The target is a bacterial tRNA methyltransferase, possibly a single domain of it.

Target sequence: MKSDNQIVLDINGQICPSCLLLTLKELNRVGAAVRDGSTEIVVLTDDRQATSTIPEAVDKMGYTTEVSGSPAGYRIRVFARR

Starting antibody Fv (heavy chain H: and light chain L:, each numbered sequentially): VH: EVQLVESGGGLVQPGGSLRLSCAASGYSIDKYETNWVRQAPGKGLEWVGMIDAKYDYIRYNQKFKDRFTISVDKSKNTLYLQMNSLRAEDTAVYYCARTGDESNRSGFKYWGQGTLVTVSS VL: DIQMTQSPSSLSASVGDRVTITCRASKTVKRYLAWYQQKPGKAPKLLIYSASTLQSGVPSRFSGSGSGTDFTLTISSLQPEDFATYYCQQLLSFPWTFGQGTKVEIK

The two are predicted to dock like this:
């Protein structure tokens, strides 16, 4: 189920592992809201490695991700596992 | 073994169109970004654009964005460069190139041998 | 766009010489810089990525250094097979621009 609320984390120009560290920092800040389904995080990145690194890490923490592309870059949604 | 093979180059008149192909083997084009790079005779290298076929993410050098289109046929593991409204200054060898294994910023590790496009009356 | 300027545009050197080529970026590219060798009629060959990491199979006489805006490719003892044109490329931000090239000729 998609959340009505999204927090956008723009990390264009950041390279992994910084891409992951920034995502984990945001999850520490708002993780309870993500886990209860009231919020999701949308990570915006131009780093192709982030589309593997971030989902792999946050899946082990119990989140679900969805990766898509756009003219502006890669988009990674992080939300509650069903 | 990773291989890239460009084809479709040739002689074309100004204002004409040409479609180049980049056939990849030894890996799936869904796993890495692929780039088009050109080199005019006796000149340096110029980045044309890139595609990530898995996510349909395409970027162009802004110089070309209105005349060149990058596309893919995943079933053939093949990328295309559609070039329209060609001009004499588009005369070049066109390469496709794949990023290295570590990241899309590890430089272009694999290159085809290139295909020559000549735009001349 | 980040412009990449190489120096010198060409040079002549003897076998055994130490050769140094520089590349300057108009803005910081951090360490996201690659070096390529290109021989006539051939595709470029990746030598160095991430400023200083030697690509597998490249002879150890090649080395790269620098970060930010100023980068150097060094050939410690020039060999006959090193006659080529060398290009730098930044990979921090699109478009992923190349330097204009440095032609190395063997005397």
């Amino acid at each position: 189920m998609k959340s009505d609320n999204q927090i956008v984390l723009d990390i264009n120009g950041q390279i992994c592992p910084s891409c992951l560290l920034l995502t984990l920092k945001e999850l520490n800040r708002v993780g309870a809201a993500v886990r209860d389904g009231s919020t999701e995080i949308v990570v915006l990145t131009d780093d192709r490695q982030a589309t593997s690194t971030i989902p792999e890490a946050v899946d082990k923490m119990g989140y679900t991700t969805e990766v898509s592309g756009s003219p502006a870059g890669y988009r990674i949604r992080v939300f509650a596992r069903r | 073994e990773v291989q890239l093979v460009e084809s479709g180059g040739g002689l074309v008149q100004p204002g004409g169109s040409l479609r180049l192909s980049c056939a990849a083997s030894g890996y799936s084009i869904d796993k890495y970004e692929t780039n088009w790079v050109r080199q005019a005779p006796g000149k340096g290298l110029e980045w044309v654009g890139m595609i990530d076929a898995k996510y349909d993410y395409i970027r162009y050098n802004q110089k070309f964005k209105d005349r060149f289109t990058i596309s893919v046929d995943k079933s053939k593991n093949t990328l295309y460069l559609q070039m329209n409204s060609l001009r004499a200054e588009d005369t070049a060898v066109y390469y496709c190139a794949r990023t290295g294994d570590e990241s899309n910023r590890s430089g272009f590790k694999y290159w085809g041998q290139g295909t020559l496009v000549t735009v001349s009356s | 766009d980040i412009q990449m300027t190489q120096s010198p545009s060409s040079l002549s050197a003897s076998v055994g010489d130490r050769v140094t080529i520089t590349c300057r970026a108009s803005k910081t590219v951090k360490r996201y810089l690659a070096w390529y060798q290109q021989k006539p009629g051939k595709a470029p060959k990746l030598l160095i990525y991430s400023a200083s990491t030697l690509q597998s199979g490249v002879p150890s006489r090649f080395s790269g250094s620098g970060s930010g805006t100023d980068f150097t490719l060094t050939i410690s003892s020039l060999q006959p097979e090193d006659f080529a044109t060398y290009y730098c490329q930044q990979l921090l931000s699109f478009p992923w621009t190349f330097g204009q090239g440095t032609k190395v000729e063997i005397k």

Every structure and binding outcome described here is computed, not measured.

## Variant 1: L:Leu92

Our calculations indicate that aspartate in place of L:Leu92 strongly disfavors complex formation. This CDR-L3 leucine only grazes target Gly13, too little contact to explain the penalty, and the variant cannot be placed reliably on the target. The starting design remains the template, the best design so far.

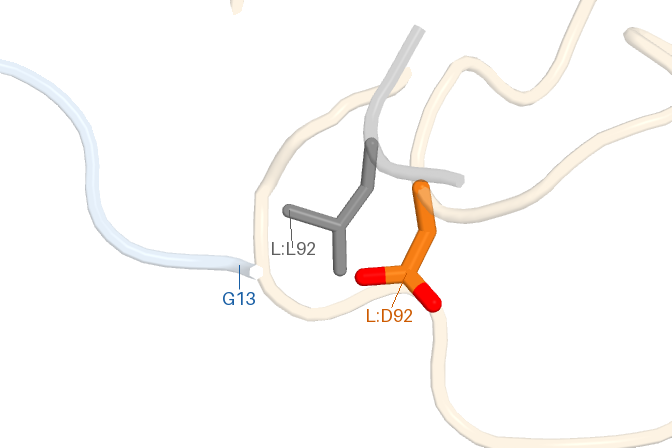
Aspartate in place of L:Leu92 near target Gly13, with the old side chain gray, the new one orange and target residues blue. Each close-up shows one of several predicted models, with close polar atoms joined by dashes; the discussion ignores those that don't recur across predictions.

## Variant 2: H:Asp101

The complex bearing glutamate in place of H:Asp101 is likely about as tight as the template's. Neither acid makes a persistent target contact from this CDR-H3 position. Elsewhere, H:Tyr57, H:Arg59 and H:Asn104 gain contacts while H:Arg105 leaves target Ile15, with no apparent net benefit. Aspartate stays.

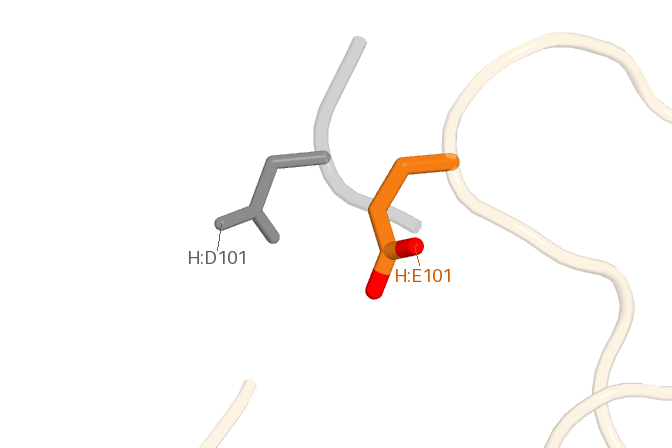
Glutamate in place of H:Asp101, with no target residue close enough to draw.

## Variant 3: H:Tyr55 and H:Tyr57

Introduced together, histidine in place of H:Tyr55 and arginine in place of H:Tyr57 severely compromise the predicted affinity. In the template's CDR-H2, H:Tyr55 rests against target Thr51, Val67 and Tyr74, and H:Tyr57 against Gly73 and Tyr74. The variant has no dependable binding mode. More polar side chains may suit this largely nonpolar surface poorly, although neither substitution can be blamed alone. Both tyrosines are kept.

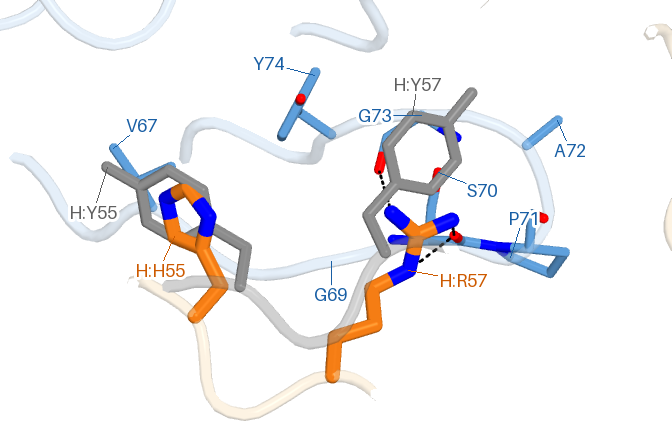
Histidine in place of H:Tyr55 and arginine in place of H:Tyr57, with target Val67 and Gly69 through Tyr74.

## Variant 4: H:Asn104

The calculations indicate that glutamate in place of H:Asn104 heavily disfavors binding. The CDR-H3 asparagine hydrogen-bonds to the backbone of target Asp46 and lies against Arg48, whereas the variant finds no reliable placement. Glutamate lacks the amide's hydrogen-bond donor and would bring negative charge toward target Asp46 and Asp47, either of which could be responsible. The template is unchanged.

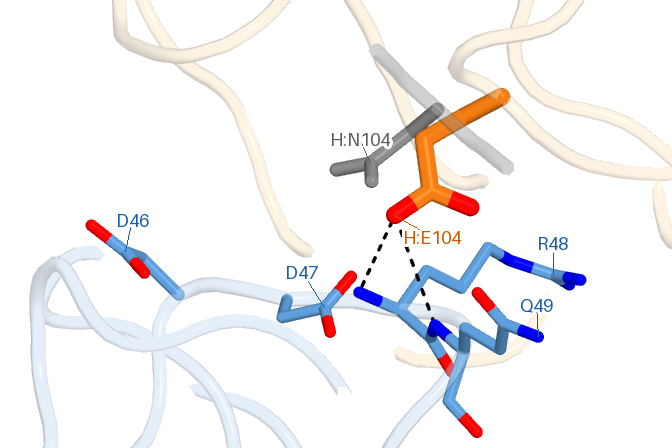
Glutamate in place of H:Asn104, with target Asp46, Asp47, Arg48 and Gln49.

## Variant 5: H:Glu33

With glutamine in place of H:Glu33, the complex is likely tighter than the template's. This CDR-H1 residue keeps its hydrogen bond to target Tyr74 and now also lies against Arg48. In CDR-H3, H:Glu102 gains a backbone hydrogen bond to target Arg48, and H:Arg105 a salt bridge to Asp47. A neutral amide may be easier to bury than a carboxylate that forms no salt bridge to the target. This variant becomes the template.

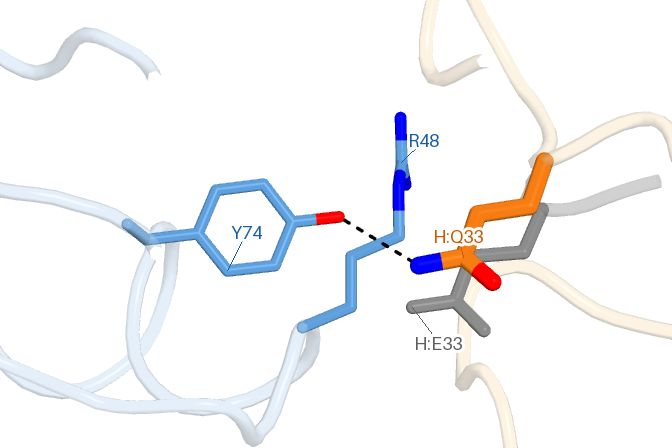
Glutamine in place of H:Glu33, with target Arg48 and Tyr74.

## Variant 6: L:Arg31

Lysine in place of L:Arg31 leaves the predicted affinity essentially conserved. The substitution preserves the positive charge, and neither side chain engages the target consistently from this CDR-L1 position. Arginine is retained.

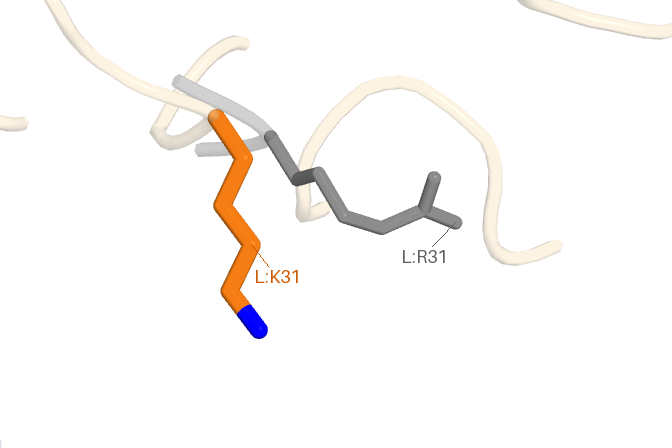
Lysine in place of L:Arg31, with no target residue within drawing range.

## Variant 7: H:Tyr57

Our calculations indicate that arginine in place of H:Tyr57, here on its own, disfavors complex formation. Arginine keeps the contacts with target Gly73 and Tyr74 and hydrogen-bonds to the Ser70 backbone, but gives up Gly69. H:Gln33 also loses its hydrogen bond to target Tyr74, and H:Glu102 trades its backbone bond to Arg48 for side-chain bonds to Arg48 and Ser52. A flat ring probably fits this glycine-rich stretch better than a flexible, charged chain. Tyrosine stays.

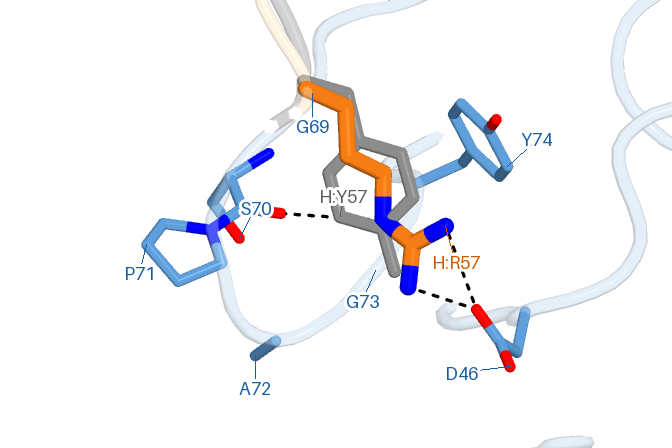
Arginine in place of H:Tyr57, with target Asp46 and Gly69 through Tyr74.

## Variant 8: H:Arg105 and L:Tyr32

The binder bearing lysine in place of H:Arg105 and phenylalanine in place of L:Tyr32 likely forms a tighter complex than the template. In CDR-H3, lysine preserves the contact with target Ile15 and the salt bridge to Asp46, but not the bridge to Asp47. In CDR-L1, phenylalanine covers target Gly13 as well as Ile15, a nonpolar patch that may suit a ring without a hydroxyl.

Elsewhere, H:Glu102 exchanges its backbone bond to target Arg48 for a salt bridge and meets Gln49, while H:Arg59 bonds to the Pro71 backbone. H:Tyr55 loses a backbone bond to target Gly69, and H:Asn104 no longer rests on Arg48. The gain cannot be assigned to either substitution, and both enter the template.

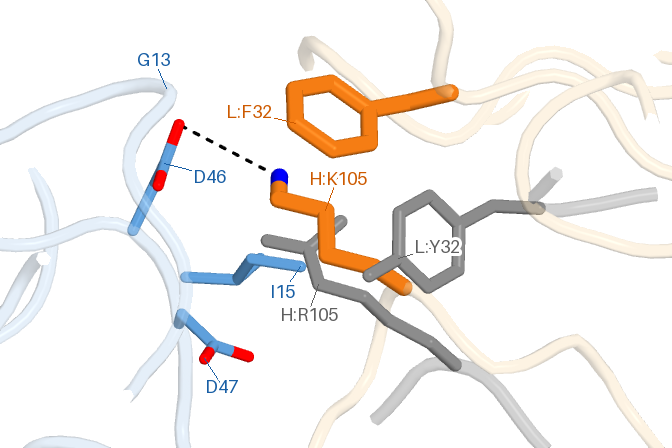
Lysine in place of H:Arg105 and phenylalanine in place of L:Tyr32, with target Gly13, Ile15, Asp46 and Asp47.

## Variant 9: H:Glu102

Lysine in place of H:Glu102 compromises the predicted affinity. The glutamate reaches from CDR-H3 to a target helix, forming a salt bridge with Arg48, hydrogen-bonding to Ser52 and lying against Gln49. Lysine cannot pair with arginine and only brushes Gln49. Neighboring H:Ser103 and H:Asn104 also lose hydrogen bonds to target Asp47, suggesting that the glutamate helps seat the loop. It is kept.

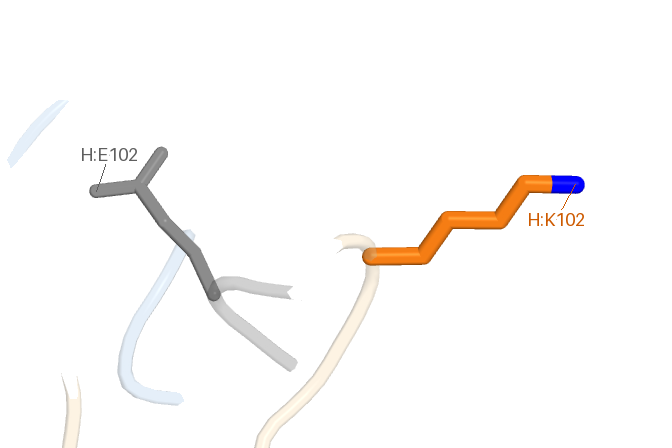
Lysine in place of H:Glu102, with the old binder laid onto the new pose and no target residue near enough to draw.

## Variant 10: L:Leu92

On the current template, the calculations indicate that aspartate in place of L:Leu92 favors complex formation. The leucine makes only glancing contact with target Asp46, and the aspartate puts a like charge near that residue, which would ordinarily be unfavorable. L:Lys30 gains a contact with target Gly13, but the contacts do not clearly explain the improvement.

The same substitution fares very poorly in variant 1, so its effect appears to depend on the background, which now includes H:Gln33, H:Lys105 and L:Phe32. The variant becomes the template.

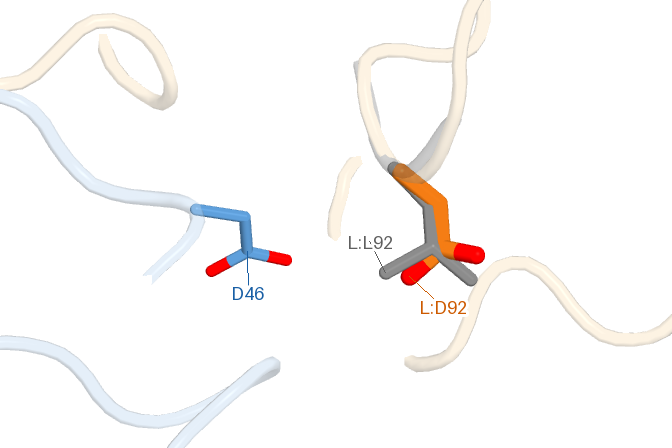
Aspartate in place of L:Leu92, with target Asp46.

## Variant 11: H:Asp30

The complex with serine in place of H:Asp30 is likely much looser than the template's. Both residues hydrogen-bond to target Arg48 through their CDR-H1 backbone, and the only contact lost is that of L:Lys30 with target Gly13. This hardly accounts for so large an effect, though the acid may contribute longer-range attraction or help shape its loop. Aspartate remains.

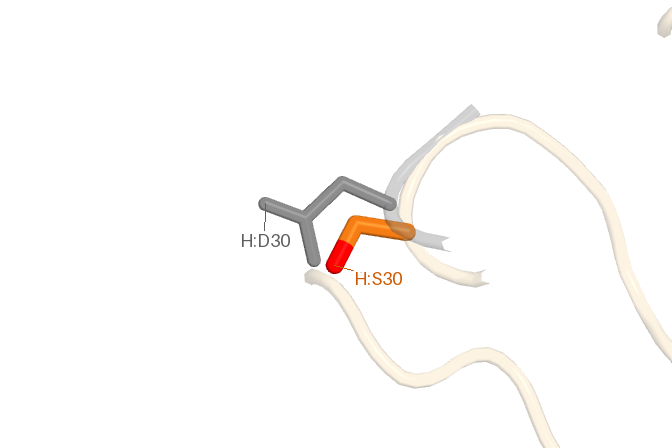
Serine in place of H:Asp30, with no target residue close enough to draw.

## Variant 12: H:Gly100

Introduced into CDR-H3, aspartate in place of H:Gly100 lowers the predicted affinity. Neither residue has a lasting target contact, yet H:Glu102 loses a hydrogen bond to target Gln49, and L:Lys30 leaves Gly13. The effect is presumably indirect, with glycine permitting a loop shape that aspartate disturbs. The template stands.

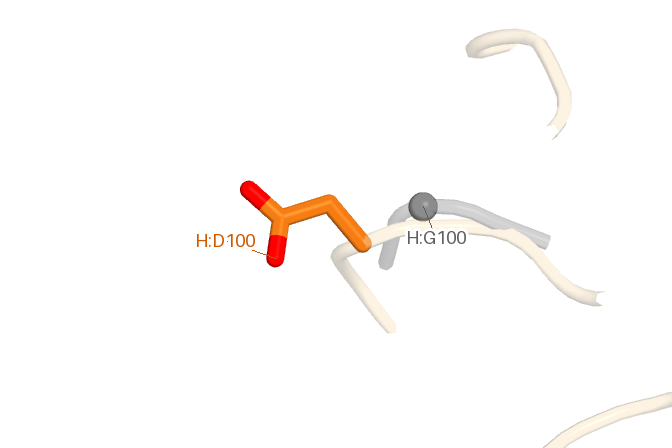
Aspartate in place of H:Gly100, with no target residue within drawing range.

## Variant 13: H:Glu102

Our calculations indicate that leucine in place of H:Glu102 strongly disfavors binding. Leucine still lies against target Gln49, but cannot reproduce the salt bridge to Arg48 or the hydrogen bonds to Gln49 and Ser52. H:Gln33, H:Tyr55 and H:Tyr57 also lose contact with target Arg48, Thr51 and Gly69, respectively. Nonpolar bulk seems a poor replacement for the carboxylate, which is retained.

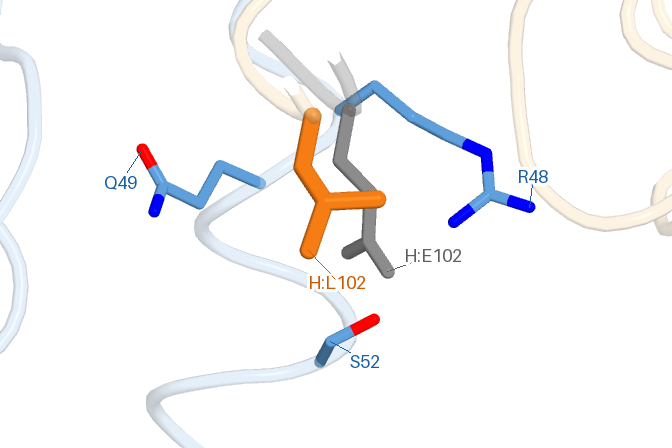
Leucine in place of H:Glu102, with target Arg48, Gln49 and Ser52.

## Variant 14: H:Tyr55

With arginine in place of H:Tyr55, the complex is likely far looser than the template's. The tyrosine spans target Thr51 in the helix and Val67 and Tyr74 in the strands, whereas the variant cannot be positioned with confidence. Arginine would put a charge on this largely nonpolar patch, close to target Arg48. Together with variant 3, this suggests a need for a large, neutral ring, and tyrosine stays.

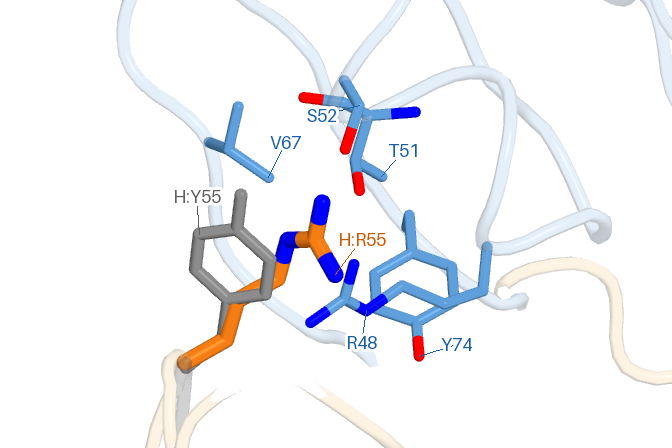
Arginine in place of H:Tyr55, with the variant laid onto the earlier design's pose beside target Arg48, Thr51, Ser52, Val67 and Tyr74.

## Variant 15: H:Glu102

Threonine in place of H:Glu102 sharply reduces the predicted affinity. Short and uncharged, it only skims target Arg48 and Gln49 and makes none of glutamate's polar bonds, while L:Lys30 again leaves Gly13. Lysine, leucine and threonine all forfeit the Arg48 salt bridge and the Ser52 hydrogen bond, which points to a need for negative charge with sufficient reach. Glutamate is kept.

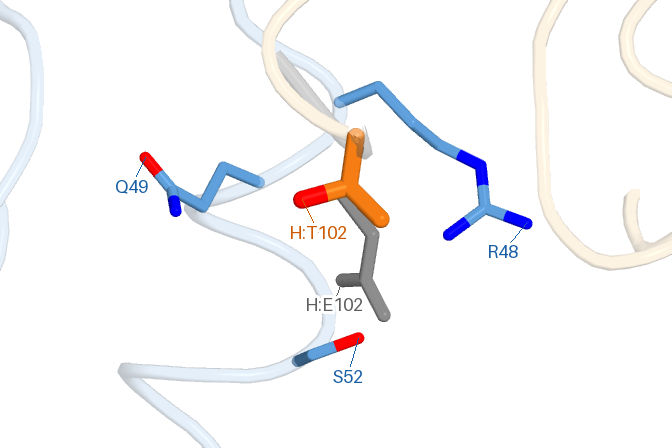
Threonine in place of H:Glu102, with target Arg48, Gln49 and Ser52.

## The resulting design

The best design is variant 10, carrying H:Gln33, H:Lys105, L:Phe32 and L:Asp92. It is predicted to bind far better than the starting Fv, through a confidently modelled interface.

Final sequence: VH: EVQLVESGGGLVQPGGSLRLSCAASGYSIDKYQTNWVRQAPGKGLEWVGMIDAKYDYIRYNQKFKDRFTISVDKSKNTLYLQMNSLRAEDTAVYYCARTGDESNKSGFKYWGQGTLVTVSS VL: DIQMTQSPSSLSASVGDRVTITCRASKTVKRFLAWYQQKPGKAPKLLIYSASTLQSGVPSRFSGSGSGTDFTLTISSLQPEDFATYYCQQLDSFPWTFGQGTKVEIK

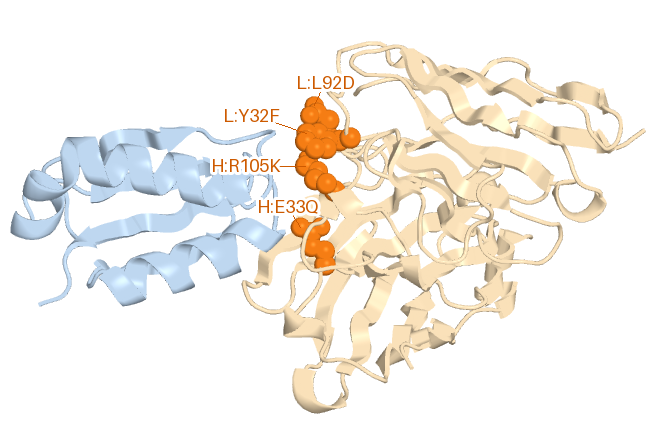
The whole final complex, with the target pale blue, the binder pale orange and side chains that differ from the start as orange spheres.

## What the predictions favor

The modelled interface centers on target Arg48 and Tyr74. Arg48 forms salt bridges with H:Asp52 and H:Glu102, the latter also bonding to target Gln49 and Ser52. H:Asp52 hydrogen-bonds to Tyr74 as well, as does position H:33, where neutral glutamine is preferred to glutamate. Tyrosines at H:55 and H:57 suit the target surface formed by Thr51, Val67, Gly69, Gly73 and Tyr74.

The target's acidic Asp46–Asp47 loop is met by neutral hydrogen bonding from H:Ser103 and H:Asn104 and a positive charge at H:105, while a ring at L:32 covers target Gly13 and Ile15. Lysine and phenylalanine at these last positions are supported only as a pair, and aspartate at L:92 only in the improved background.

The predictions argue against arginine at H:55 or H:57, glutamate at H:104 and loss of the acid at H:102. They also favor keeping H:Asp30 and H:Gly100, although neither reaches the target through a side chain.